# Recognition of an archaeal SRP19 by a helical minibinder

The target was the 19 kDa protein of the signal recognition particle (SRP19) from Aeropyrum, part of the machinery that directs newly made proteins to membranes. Its binding site consisted mostly of loops, where aromatic and aliphatic side chains lay among several arginines.

Target sequence: MVFLREKEGPSGGSGRRIILWPAYFDSTLPRRLGRRVPRDMGVPSPKPEDVAEAARRAGFEAVVEESSYPRLWWRVRRRIVVLAPEDVSKTDIIKAVATELRKIAAARRKRS

The starting binder, 86 residues long: SRSVKEILKEIMEILEDYFKGNPKAFYEIVDDVHDKVKGGGGEPDEEEELTEEEFEKEIRYLKEKLKKNYPEAYEAVKDLFEEFES

The two are predicted to dock like this:
């Protein structure tokens, strides 16, 4: 629990809960459908468990939860809840997760 | 019989496969139909989950869009629209 170990005592809870949808990182989606990173910073159709692992590698506590993404409700049925310090912006979290997610996706292709 | 959501889910899965060589067309359909259901202008990641009523609107708008602009795709899923209407 790197991001919550030292400076984030409770502030009505341990930091704040940030919702990350797999669509944020999906290089196959247009921005209108929810992509939040440039396509070259994303991965095609990222798995929710890989997004959660990317968040953990970036130093955040993360869990996967069931929730349907309204624009893609039939296939995107999970999201990631990240616990983050109040002084870390959602934009910075998204960038850090995208960086780690690309490493996970690259490693996955090497094994296939 | 199956719920509207279950029927629509199968329709969307068939259409996604049908349009796999032209995903931009598929995403345009998705976007246009969703905007009619939600009224447009919302942030996609802040929208609430669809209600039963919204699924019913979505399936009706999808049928209209396909019949008008993508009649071959409509034929691929026509039996599922008939199931919804029965």
């Amino acid at each position: 629990m790197v991001f919550l170990r030292e400076k984030e005592g409770p502030s009505g809870g341990s930091g704040r809960r940030i919702i990350l949808w797999p669509a944020y990182f999906d290089s196959t989606l247009p921005r209108r459908l929810g992509r939040r990173v440039p396509r070259d910073m994303g991965v095609p159709s990222p798995k929710p468990e890989d997004v959660a692992e990317a968040a953990r590698r970036a130093g955040f506590e993360a869990v996967v939860e069931e929730s349907s993404y309204p624009r893609l409700w039939w296939r995107v049925r999970r999201r990631i809840v990240v616990l983050a310090p109040e002084d870390v912006s959602k934009t910075d979290i998204i960038k850090a997760v995208a960086t780690e997610l690309r490493k996970i996706a690259a490693a996955r292709r090497k094994r296939s | 019989s199956r719920s509207v959501k279950e029927i629509l889910k199968e329709i969307m899965e068939i259409l996604e496969d049908y349009f796999k060589g032209n995903p931009k067309a598929f995403y345009e359909i998705v976007d246009d139909v969703h905007d009619k259901v939600k009224g447009g202008g919302g942030e996609p990641d802040e929208e609430e989950e669809l209600t039963e009523e919204e699924f019913e609107k979505e399936i009706r708008y999808l049928k209209e869009k396909l019949k008008k602009n993508y009649p071959e795709a409509y034929e691929a899923v026509k039996d599922l629209f008939e199931e919804f209407e029965s």

All structures and effects described here were predicted by a structural model and, though plausible, were not verified by experiment. Each round made one mutation in the working design, meaning the best binder up to that point.

## The binder's acidic loop and first helix

Round 1 made E47G in the binder's loop, where the glutamate had lain against target P70 and formed a salt bridge with target R71. Predicted affinity was essentially unchanged, and the mutation was not kept. The glycine only grazed target W21 and R79, but binder L50 now reached target P70, which may have offset the loss.

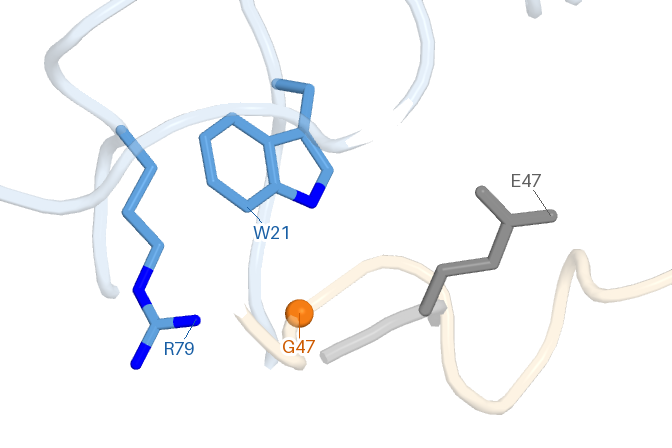
E47G near target W21 and R79, with the old binder laid onto the new pose, the old side chain gray, the new residue orange and target residues blue. Only one of the repeated predictions is pictured each time, with dashes for its possible hydrogen bonds; the text goes by what most predictions agree on, which may be fewer bonds.

Round 2 made E16Q in the first helix. The glutamate had hydrogen-bonded to target W74 and rested against target R75 in a salt bridge. Computed binding held level, so E16 stayed. Glutamine hydrogen-bonded to both target residues, suggesting that a neutral polar group could stand in for the charge.

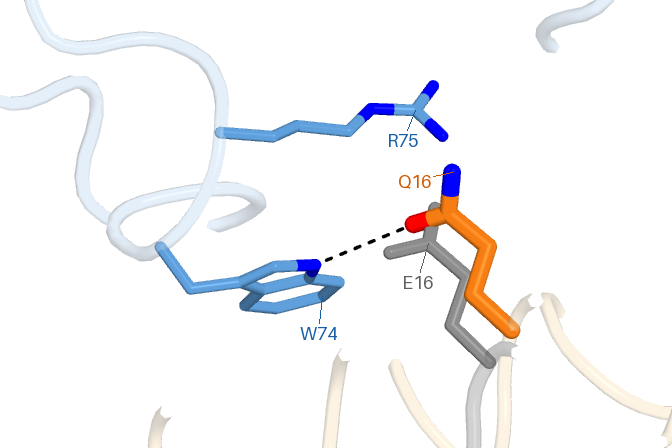
E16Q beside target W74 and R75.

In round 3, L8F replaced a first-helix leucine that touched target W73. The variant was a poorer predicted binder and was dropped. Phenylalanine still met the tryptophan, so the contacts did not explain the decline.

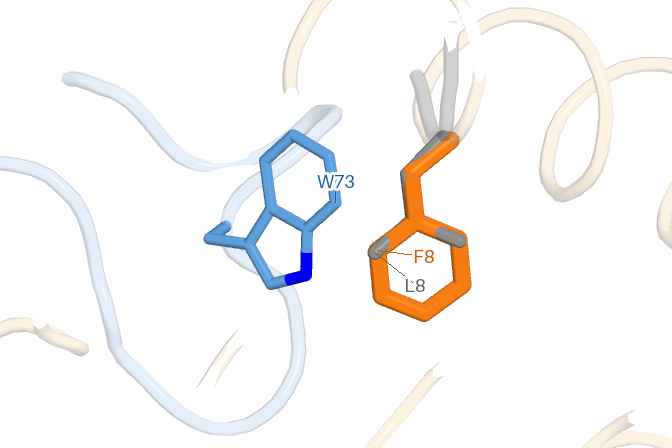
L8F beside target W73.

Round 4 tried L8T at the same contact with target W73. Predicted affinity decreased, although threonine kept the contact and binder M12 joined it. Since both a larger ring and a smaller polar group fared worse, leucine probably offered a better fit, along with its preference for helices. It was retained.

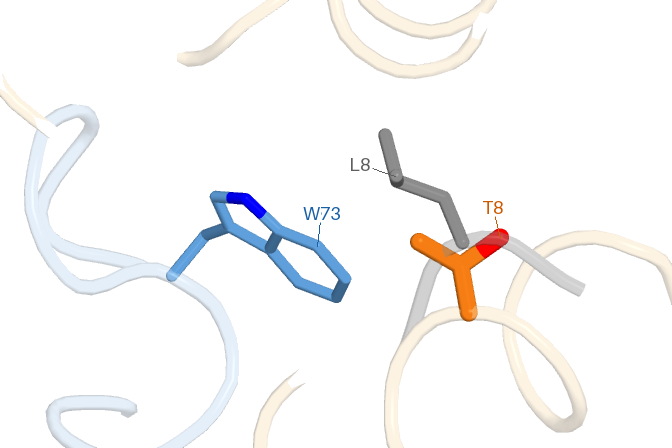
L8T beside target W73.

## Around the target's tryptophans and neighboring loops

Round 5 made E58L in the third helix, where the glutamate had scarcely reached target W73. This mutation was expected to enhance affinity and entered the working design. Leucine settled against the tryptophan, as did binder M12, while binder H34 exchanged its packing against target P70 for a hydrogen bond to that residue's backbone. A more complete nonpolar surround for the indole ring was the likely benefit.

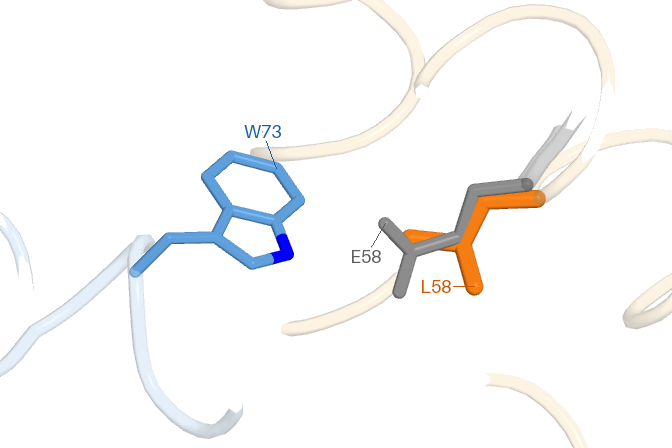
E58L beside target W73.

Round 6 made Y27M in the second helix. The tyrosine had covered target L29, P30 and L33 and hydrogen-bonded to target R75. Computed binding went down, and Y27 stayed. Methionine preserved the nonpolar contacts and added target L72, but these apparently could not make up for the hydrogen bond or the rigid ring.

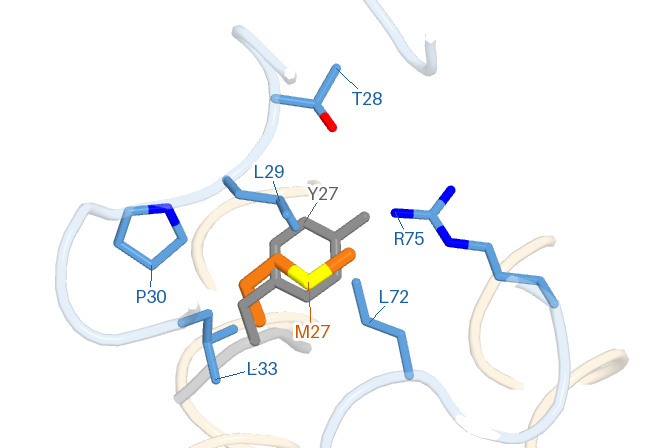
Y27M among target L29, P30, L33, L72 and R75.

Round 7 returned to the loop with E47Q, altering a glutamate that touched target P70 and R71 and paired with the arginine's charge. The mutation was predicted to weaken binding and was set aside. Glutamine kept only the proline contact, and a salt bridge from binder D35 to target R32 also disappeared. Lost charge alone was an incomplete explanation, because glycine had been tolerated here in the starting design.

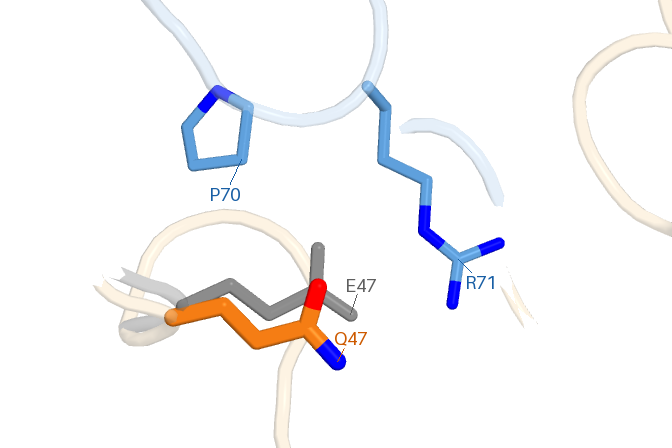
E47Q beside target P70 and R71.

In round 8, D45W replaced a loop aspartate that hydrogen-bonded to target Y24 and formed a salt bridge with target R36. Predicted affinity hardly moved, leaving the working design as it was. Tryptophan lay against target Y24, G34 and R36, perhaps trading polar bonds for packing of similar worth.

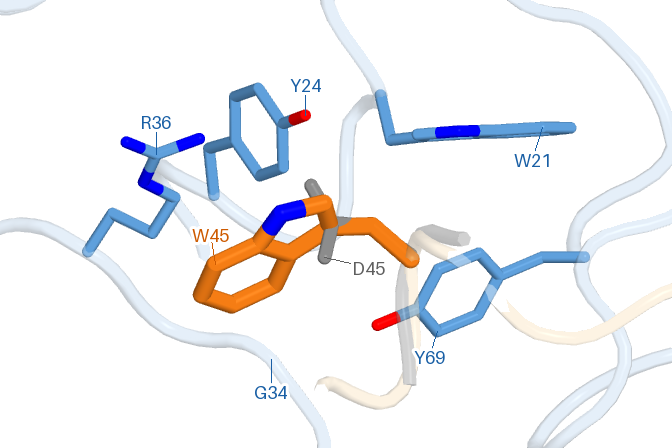
D45W among target W21, Y24, G34, R36 and Y69.

Round 9 made E16L, at the first-helix glutamate that bonded to target W74 and R75. This was expected to reduce affinity and was not adopted. Leucine only brushed the arginine, and binder M12 lost touch with target W73. Set beside the tolerated glutamine, the result pointed to a need for hydrogen bonding at this position.

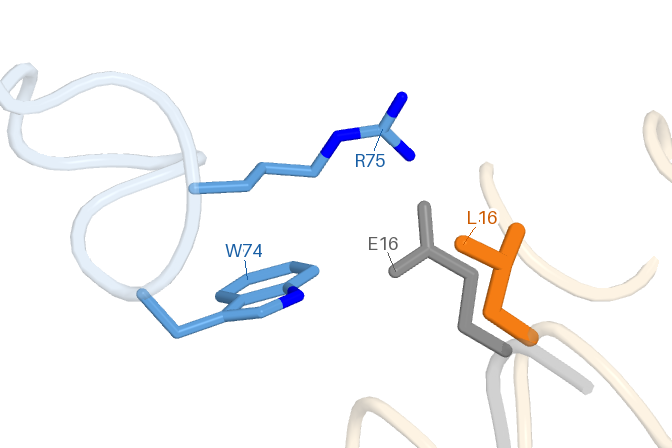
E16L beside target W74 and R75.

## The target's loop from S67 to R71

Round 10 made H34Y in the second helix, where histidine had hydrogen-bonded to the backbone of target P70 and leaned on target R71. Predicted affinity increased, and the mutation was carried forward. Tyrosine lay against both residues. Binder E46 gained hydrogen bonds to target W21 and Y24 and a salt bridge to target R36, while binder D35 lost its bridges to target R32 and R71. The larger ring probably suited the proline and the arginine's aliphatic stem, though the new loop contacts may also have contributed.

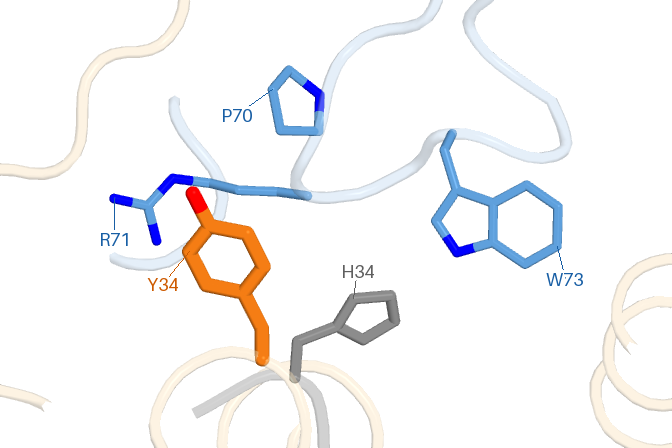
H34Y among target P70, R71 and W73.

Round 11 made E49T in the binder's loop. The glutamate had hydrogen-bonded to target S67 and the backbone of target S68. Computed binding went down, so E49 remained. Threonine made no lasting contact, and the backbone hydrogen bonds from binder E46 and E47 to target W21 and R79 were lost. The longer side chain seemed to anchor this stretch of loop.

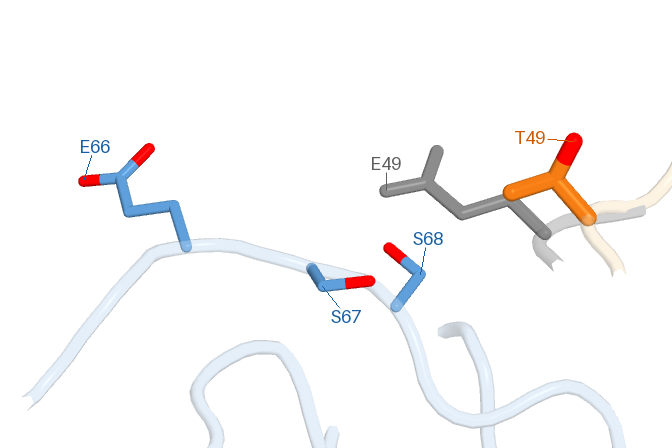
E49T near target E66, S67 and S68.

In round 12, Y34E replaced the ring lying against target P70 and R71. The variant was a far poorer predicted binder and was discarded. Glutamate formed a salt bridge with the arginine, but neither it nor binder L50 touched the proline. Covering this surface evidently mattered more than matching its charge.

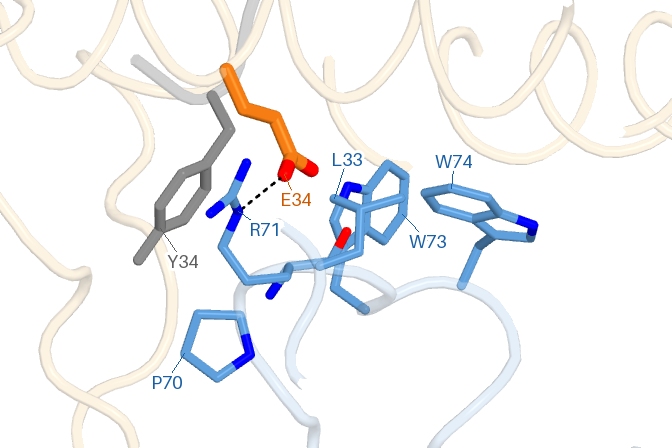
Y34E among target L33, P70, R71, W73 and W74.

Round 13 made D45H, at a loop aspartate that by then only skimmed target P70. Predicted affinity stayed about the same, and D45 was retained. Histidine was equally peripheral, and a new salt bridge from binder E43 to target K90 brought no apparent gain. Like the tryptophan variant, this suggested a permissive position.

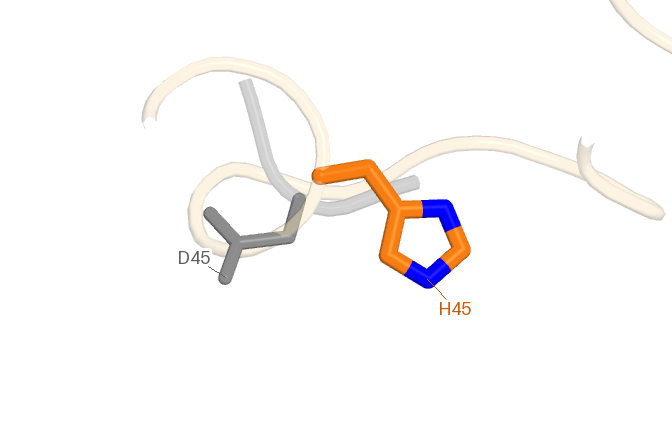
D45H, with no target residue close enough to be drawn.

## Target W73 and the surrounding arginines

Round 14 made F55I in the third helix, where phenylalanine had rested against target W73. Predicted affinity decreased sharply, and the mutation was rejected. Isoleucine had no stable contact with the target, and binder E47 lost its hold on target I19 and R79. The shorter, branched side chain probably could not span the distance to the tryptophan.

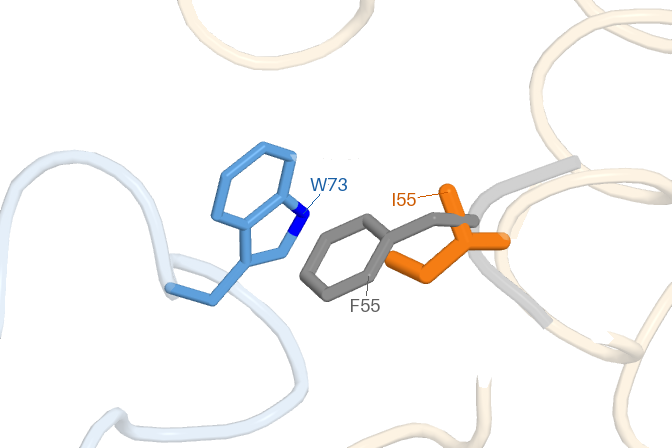
F55I near target W73.

Round 15 made D31S in the second helix. The aspartate had lain against target R32 in a salt bridge. Computed binding went up, and the variant became the working design. Serine still touched the arginine and made a backbone hydrogen bond to it, while binder D32 and D35 both gained salt bridges with it. The smaller, neutral residue may have freed the arginine to engage these neighboring acids.

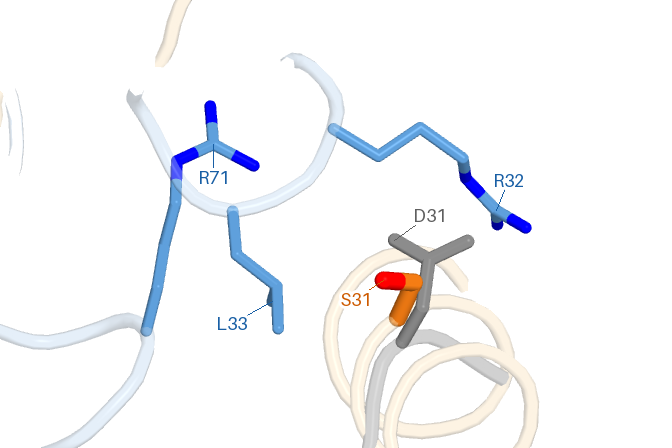
D31S among target R32, L33 and R71.

In round 16, F55H put a different ring in place of the phenylalanine that met target W73. The change was predicted to weaken binding, so F55 stayed. Histidine made only glancing contact, and binder K5 and K9 also lost the tryptophan. Together with the isoleucine result, this implied a preference for a large, nonpolar ring.

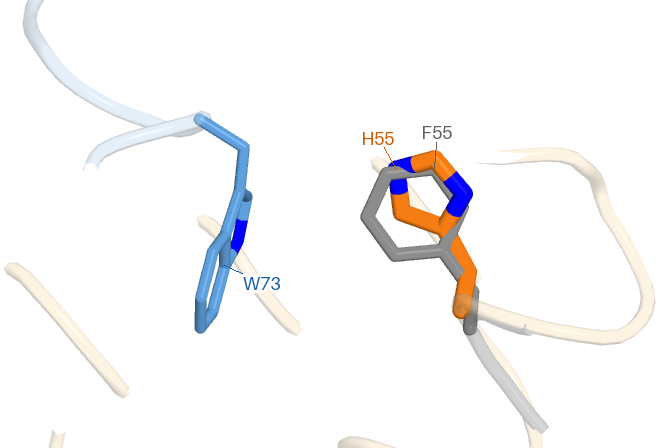
F55H near target W73.

Round 17 made E48D, shortening a loop residue in marginal contact with target P70. Computed binding was much the same, and the mutation was not kept. Aspartate remained at the margin. Binder E46 lost its bonds to target Y24 and R36, possibly balanced by a new salt bridge from binder D45 to target K90.

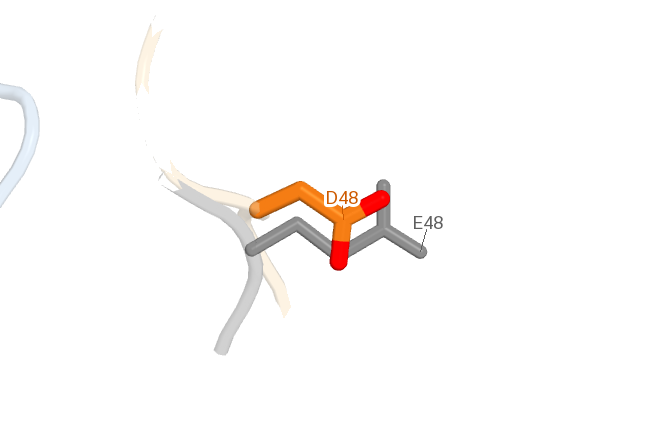
E48D, with no target residue close enough to be drawn.

## The contacts at target R75

Round 18 tested E16L again in the updated working design, where the glutamate still bonded to target W74 and R75. Predicted affinity decreased, and E16 was kept. As before, leucine scarcely reached the arginine and binder M12 parted from target W73, supporting the case for a polar side chain.

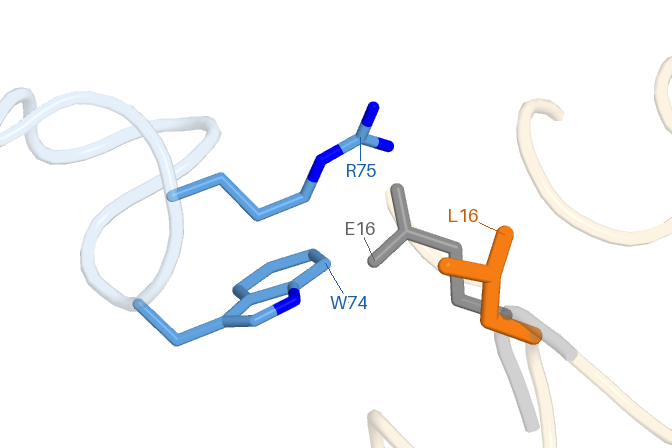
E16L beside target W74 and R75.

Round 19 made Y27R, at the tyrosine that covered target L29, P30 and L33 and hydrogen-bonded to target R75. The mutation was expected to reduce affinity and was not adopted. Arginine touched target P30 and L33 but lost L29 and the hydrogen bond. Methionine had also lacked that bond, making its loss a plausible shared cause, and a positive charge near target R75 may have added to the cost.

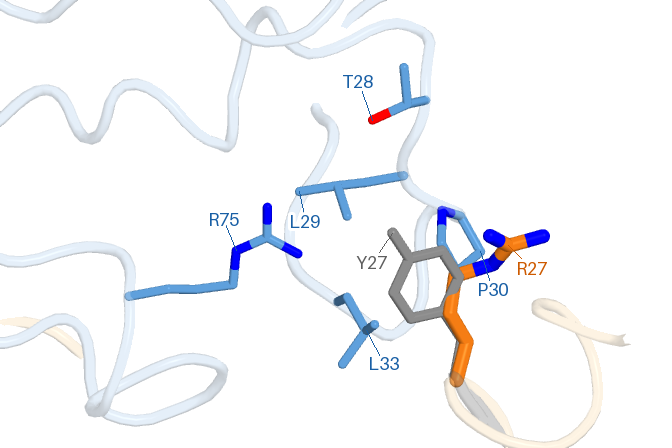
Y27R among target T28, L29, P30, L33 and R75.

## The whole interface

The best design carried E58L, H34Y and D31S and was a far better predicted binder than the starting one, with a confidently modelled interface.

Its sequence: SRSVKEILKEIMEILEDYFKGNPKAFYEIVSDVYDKVKGGGGEPDEEEELTEEEFEKLIRYLKEKLKKNYPEAYEAVKDLFEEFES

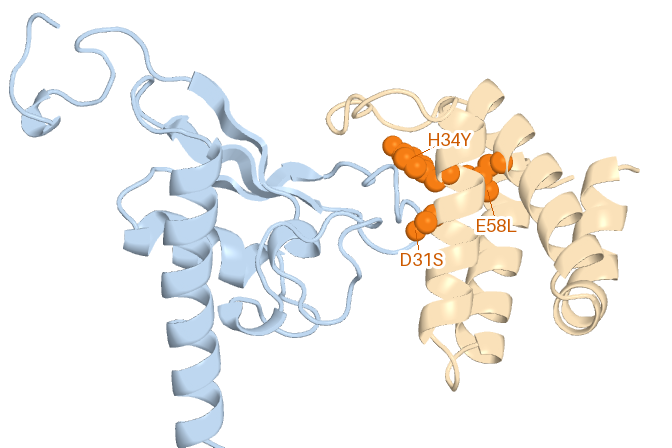
The final complex, with the target pale blue, the binder pale orange and the side chains changed by D31S, H34Y and E58L as orange spheres.

The predictions favored a largely nonpolar surround for the target's adjacent tryptophans. Binder K5, L8, K9, M12, L50 and F55 met target W73, while binder M12, F26 and V30 met target W74. Leucine was preferred at binder position 8 and phenylalanine at 55. Leucine also improved on glutamate at 58, although its direct contact was no longer evident in the final model.

Tyrosines were favored at binder positions 27 and 34, the first combining nonpolar cover with a hydrogen bond to target R75, the second lying across target P70 and R71. Binder position 16 called for a hydrogen-bonding side chain, glutamate or glutamine, and position 49 for a glutamate reaching target S67 and S68. Target R32 was best served by serine at binder position 31 with aspartates at 32 and 35. Binder positions 45 and 48 tolerated the changes tried.

Above all, the predictions argued against giving up the aromatic rings at binder positions 34 and 55. They also disfavored removing the hydrogen bonds at 16, 27 and 49, placing glutamine at 47, and, despite the site's many arginines, sacrificing good packing to gain a salt bridge.